The starting design is a 68-residue minibinder that lays its third helix and the preceding loop against the target, a bacterial YdhG-like domain-containing protein.

Target: MTQYKADDLLNAMPDAVAELANRVRLTIMEHTPDCDEATIPAAKSIHYILQGPDYIPGPFLTLALTPRSIKLHFLYGDQLSDPDRLLEGFGGRQRIAAIQSVDDAQHPGLIGLIDQARKLRKR

Starting binder: MTEKEKLLERIDKVLEEGIENTSKETMKEIVKAVLDNFGFEKVDPDDMSKDEQELLLALYRFQLLDDN

Predicted complex (target, then binder):
């Protein structure tokens, strides 16, 4: 059974996208240390999954990549408070943050959104 | 039954019975429906490994459950 790692995807991406994606991954994992990371290279996506008895199980964030862009999908983003206006709409429930710089990847507002997204899935 | 409920039922059957016991054409239909519903419409199911297809179905099953 082949499990794909984020490096399997990122090694095929331009260095600038890979480096910035890694900054976003660090931010996510620092603020959700109990999530799992799963990668689907053919969909150019990295998924963050909450598990265990403290959570409603399932994915809550998806990092979507192109050769030129990085977008962090908040899968239940319609319920988040976004005072820094970092989120764009994506249909009914999902919201997207575009990550264009290291400052974006470390933005206190993004960290706040990630924290809210995790807490939204707590039992 | 809604389209999402039908898709969930098909995913449950595939995951319970095993992807190796589902025809290639049935898998392609289900995987394409999931890709289209969740914003991956440019991804061709034929370019995905079976492990990638299975993971996709397992991940997005959770979102379909939350809709119901």

Along that helix, binder E52 meets the target's 40–42 stretch, L55 and L56 rest on target I40, and L59 and F62 cover the area around target P59. Binder D66 and D67 form salt bridges with target R121 and R93. All structures and binding outcomes here come from computed models of the complex, not from measurements.

Problem. Consider L55->R. Does it raise, lower, or preserve predicted binding?

Solution. It lowers it. Like leucine, the arginine rests on target I40, and it adds a hydrogen bond to the backbone of target T39. That bond apparently cannot repay the cost of placing a charge beside a hydrophobic side chain.

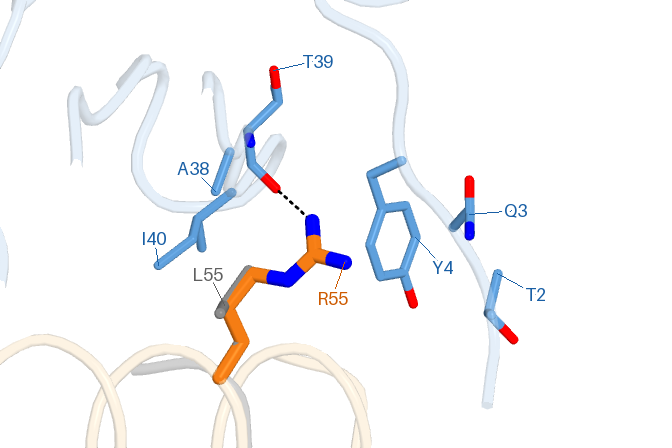
L55->R near target T39 and I40, with the old side chain gray, the new one orange and target residues blue. These views use one predicted model apiece and draw its polar contacts as dashes; a bond that most other predictions lack is treated as absent in the text.

Problem. Would K42->F with D51->N tighten or loosen the modelled grip?

Solution. Tighten it, and the pair becomes the current lead. Binder position 42 has no lasting target contact either way. The uncharged N51 keeps the hydrogen bond to target T2's backbone and also touches M1. Elsewhere, binder N37 gains a backbone hydrogen bond to target Q94, and binder F38 meets target L75. Neither mutation can be credited alone.

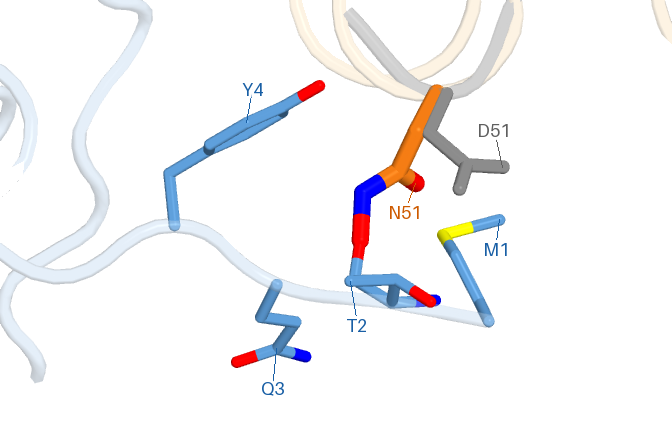
D51->N beside target M1, T2 and Y4.

Problem. Is F40->L likely to strengthen binding?

Solution. Yes, likely, and it is carried forward. This binder loop residue keeps its contacts with target S45 and A64 and gives up T62. A smaller, flexible hydrophobic side chain may fit this strand surface better than a rigid ring.

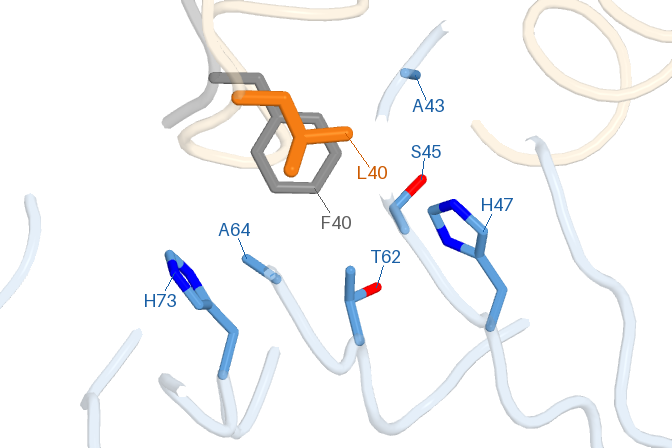
F40->L with target S45, T62 and A64.

Problem. Consider M27->L, E54->K and L56->F together. What happens to predicted binding?

Solution. It falls sharply, and the model finds no reliable placement for the binder. Of the three, only L56 had a regular target contact, with I40. Crowding by the ring is plausible, but this step cannot separate the mutations.

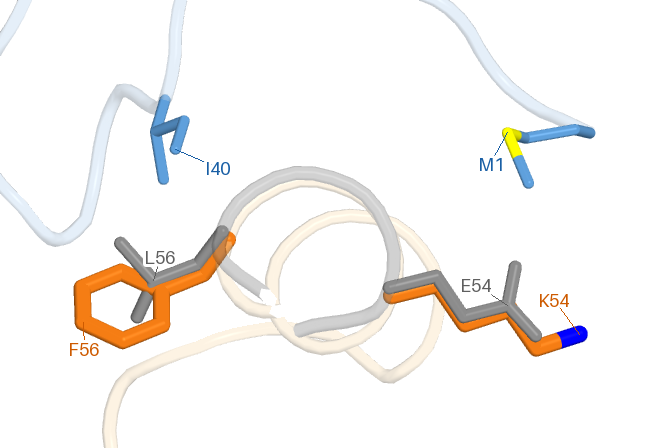
L56->F and E54->K with target M1 and I40.

Problem. Would E52->I tighten or loosen the modelled grip?

Solution. Loosen it greatly. The glutamate lies against target Y4, I40, P41 and A42 and hydrogen-bonds to the A42 backbone. Isoleucine's side chain cannot make that bond, and the binder shifts until I52 only grazes target P59 and L75. E52 seems to anchor the helix.

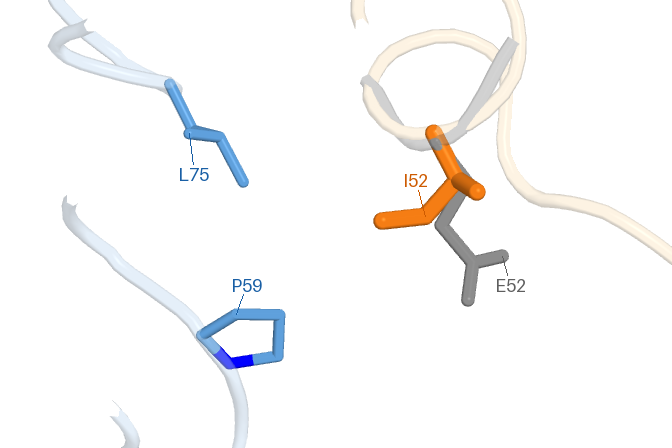
E52->I near target P59 and L75, with the earlier binder overlaid on the new pose.

Problem. Is L56->Y likely to strengthen binding?

Solution. No, it probably weakens it a great deal. Tyrosine keeps the contact with target I40, reaches A43 and H47, and hydrogen-bonds to S45 and H47. These additions do not explain the loss, though burying a bulky ring and its hydroxyl may cost more than they return.

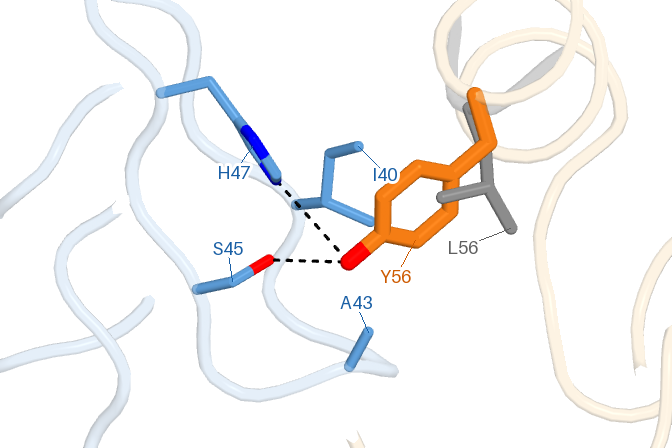
L56->Y among target I40, A43, S45 and H47.

Problem. Consider D66->E. Does it raise, lower, or preserve predicted binding?

Solution. It roughly preserves it, so the current lead keeps D66. Both acids pair with target R121. The longer glutamate also touches and hydrogen-bonds to target Y76, without evident benefit.

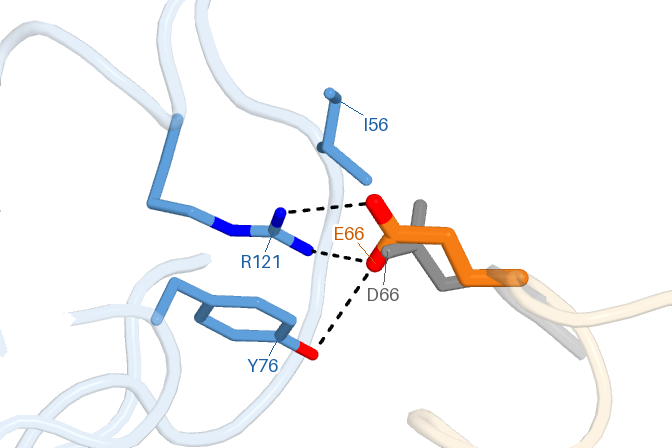
D66->E with target Y76 and R121.

Problem. Would L40->R tighten or loosen the modelled grip?

Solution. Loosen it. Arginine still touches target A64 and hydrogen-bonds to the A43 backbone, but loses the packing against S45. A long, charged side chain seems a poor substitute for leucine's compact hydrophobic tip.

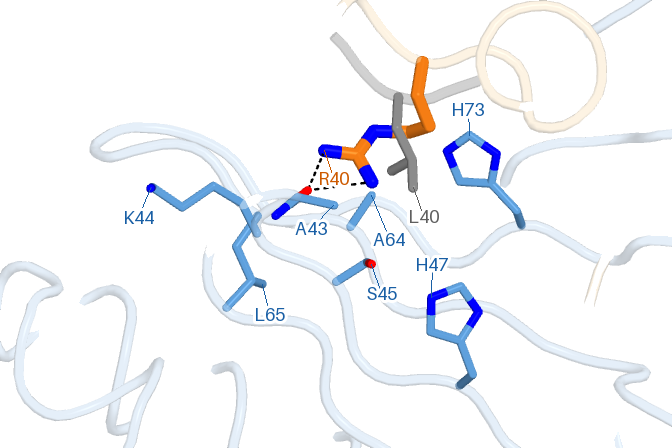
L40->R near target A43, S45 and A64.

Problem. Is L40->E likely to strengthen binding?

Solution. No, the prediction is far weaker. Glutamate only brushes target A43, S45 and T62, and binder N51 loses its hydrogen bond to target T2. With both charges faring badly, this site appears to prefer a nonpolar occupant.

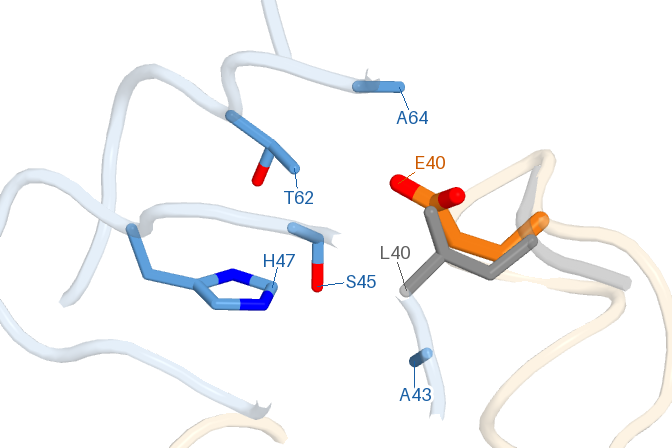
L40->E near target A43, S45 and T62.

Problem. Consider L35->I. Does it raise, lower, or preserve predicted binding?

Solution. It about preserves it, and L35 stays. This second-helix leucine only skims target A43, so losing the contact probably costs little. A new salt bridge from binder E41 to target K44 and a hydrogen bond from binder D66 to target Y76 bring no clear gain.

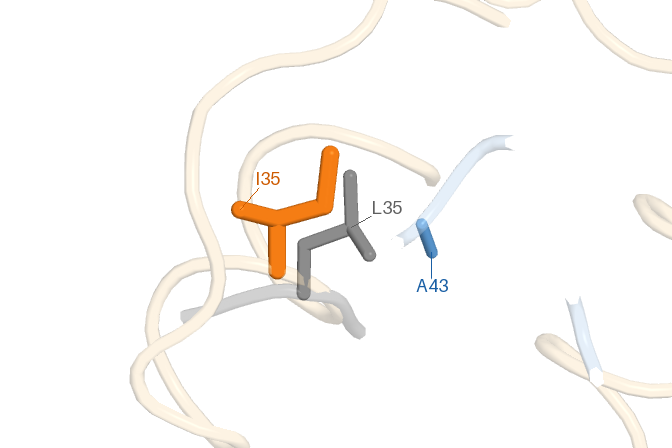
L35->I near target A43.

Problem. Would F38->V, D47->K and N51->T together tighten or loosen the modelled grip?

Solution. Tighten it, and all three enter the current lead. At the end of the binder's second helix, V38 trades the ring's packing on target H47 and L75 for a backbone hydrogen bond to H73, perhaps because a smaller side chain lets the main chain approach. Binder T51 leaves target M1 and T2 for Y4, while position 47 still only grazes target A42. The E41 and D66 bonds from the previous step appear here too. Which mutation matters most is unresolved.

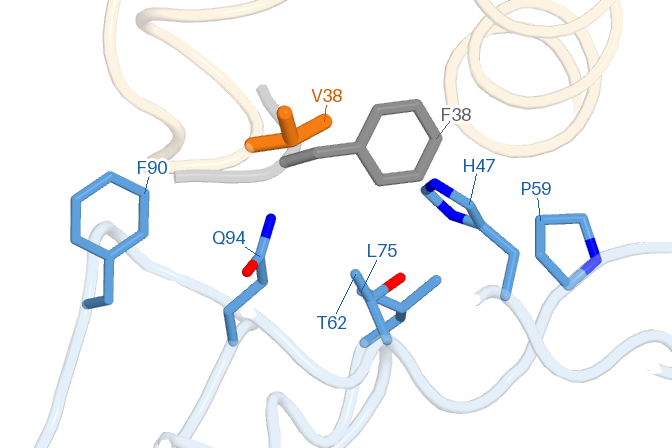
F38->V near target H47 and L75.

Problem. Is the combination L40->Q, V43->W and Q63->E likely to strengthen binding?

Solution. No, it probably weakens it severely. The binder adopts another pose, giving up the contacts of L40 with target S45 and A64, V43 with target A43, and Q63 with target L75. The bulky W43 now lies on target I40, H47 and P59, Q40 on I40, and E63 on A42. Any of the three could drive the shift.

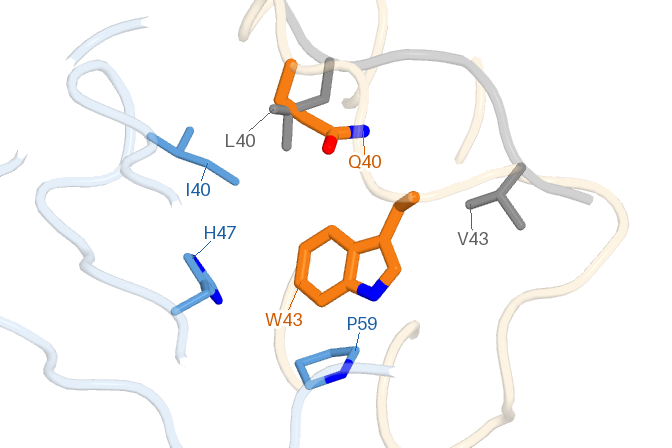
L40->Q and V43->W near target I40, H47 and P59, with the earlier binder overlaid on the new pose.

Problem. Consider L40->N with F62->E. Does this raise, lower, or preserve predicted binding?

Solution. It lowers it greatly, and the binder again sits differently. Its N40 holds no lasting contact, and E62 lies against target K71, whereas the phenylalanine covered P57, G58 and P59. Removing two hydrophobic contacts at once is a likely cause.

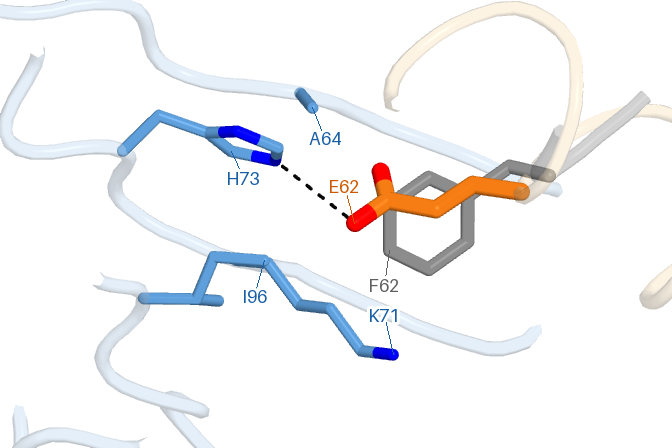
F62->E near target K71, with the earlier binder overlaid on the new pose.

Problem. Would I19->V, L40->F and T51->D together tighten or loosen the modelled grip?

Solution. Loosen it greatly. Binder position 19 stays off the interface. F40 lies on target T62 and H73 instead of S45 and A64, and D51 leaves target Y4 for M1 and T2, hydrogen-bonding to the latter. Binder N37 and V38 lose their backbone hydrogen bonds and E41 its salt bridge, suggesting that this whole stretch is unsettled.

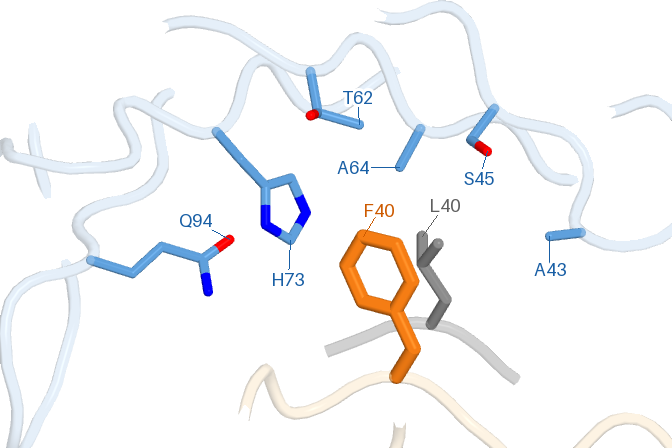
L40->F near target S45, T62, A64 and H73.

Problem. Is L40->F alone likely to strengthen binding?

Solution. No, it probably weakens it, though less than the triple mutation does. The ring keeps target S45 and A64 and adds T62 and H73, but binder E41 loses its salt bridge to target K44. The extra bulk may disturb the loop, consistent with leucine's earlier advantage.

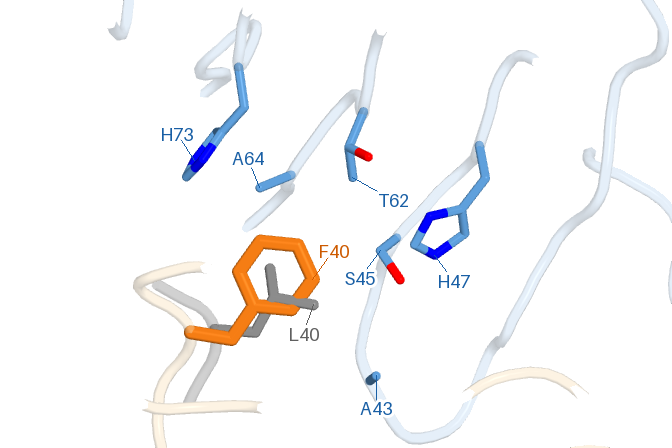
L40->F with target S45, T62, A64 and H73.

Problem. Consider L55->K, L56->V and L59->F together. Do they raise, lower, or preserve predicted binding?

Solution. They lower it. Binder K55 and V56 still touch target I40, and F59 adds A38 and I40 to its contacts with target H47, I49 and P59. However, binder L40 loses target A64. The charge, the shorter valine or the larger ring could each spoil the fit.

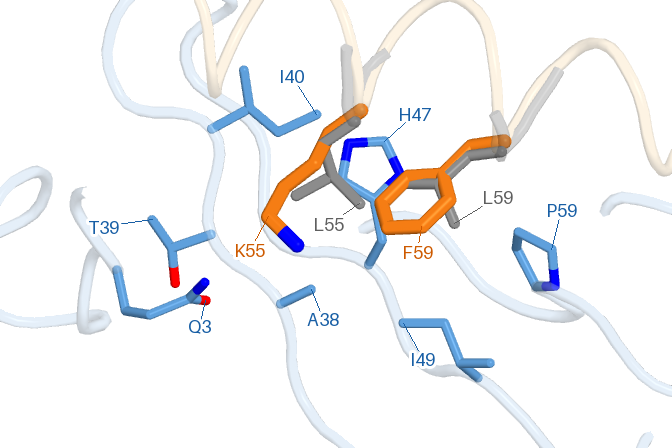
L59->F and L55->K with target A38, I40, H47, I49 and P59.

The best design overall carries F38->V, F40->L, K42->F, D47->K and D51->T. It has a confidently modelled interface and is predicted to bind far better than the start.

Final binder: MTEKEKLLERIDKVLEEGIENTSKETMKEIVKAVLDNVGLEFVDPDKMSKTEQELLLALYRFQLLDDN

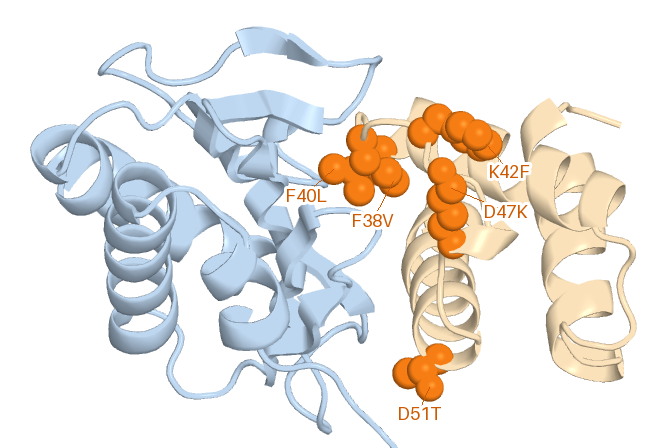
The final complex, with the target pale blue, the binder pale orange and side chains that differ from the start as orange spheres.

For this target, the predictions favor a core of moderately sized hydrophobic side chains: binder L55 and L56 on target I40, L59 on target H47, I49 and P59, and L40 on target S45 and A64. Binder F62 extends this cover over target P57 to P59, though it is never tested alone.

Among polar contacts, they strongly favor binder E52 bonding to the backbone of target A42, and accept either acid at binder position 66 opposite target R121. The best model also has backbone bonds from binder N37 and V38 to target Q94 and H73, a small, neutral T51 against target Y4, and salt bridges from binder E41 and D67 to target K44 and R93.

The predictions argue against charge at binder positions 40 and 55, aromatic bulk at 40 and 56, and isoleucine at 52. Added contacts or hydrogen bonds are no guarantee of better predicted binding when the side chain is ill suited to its site.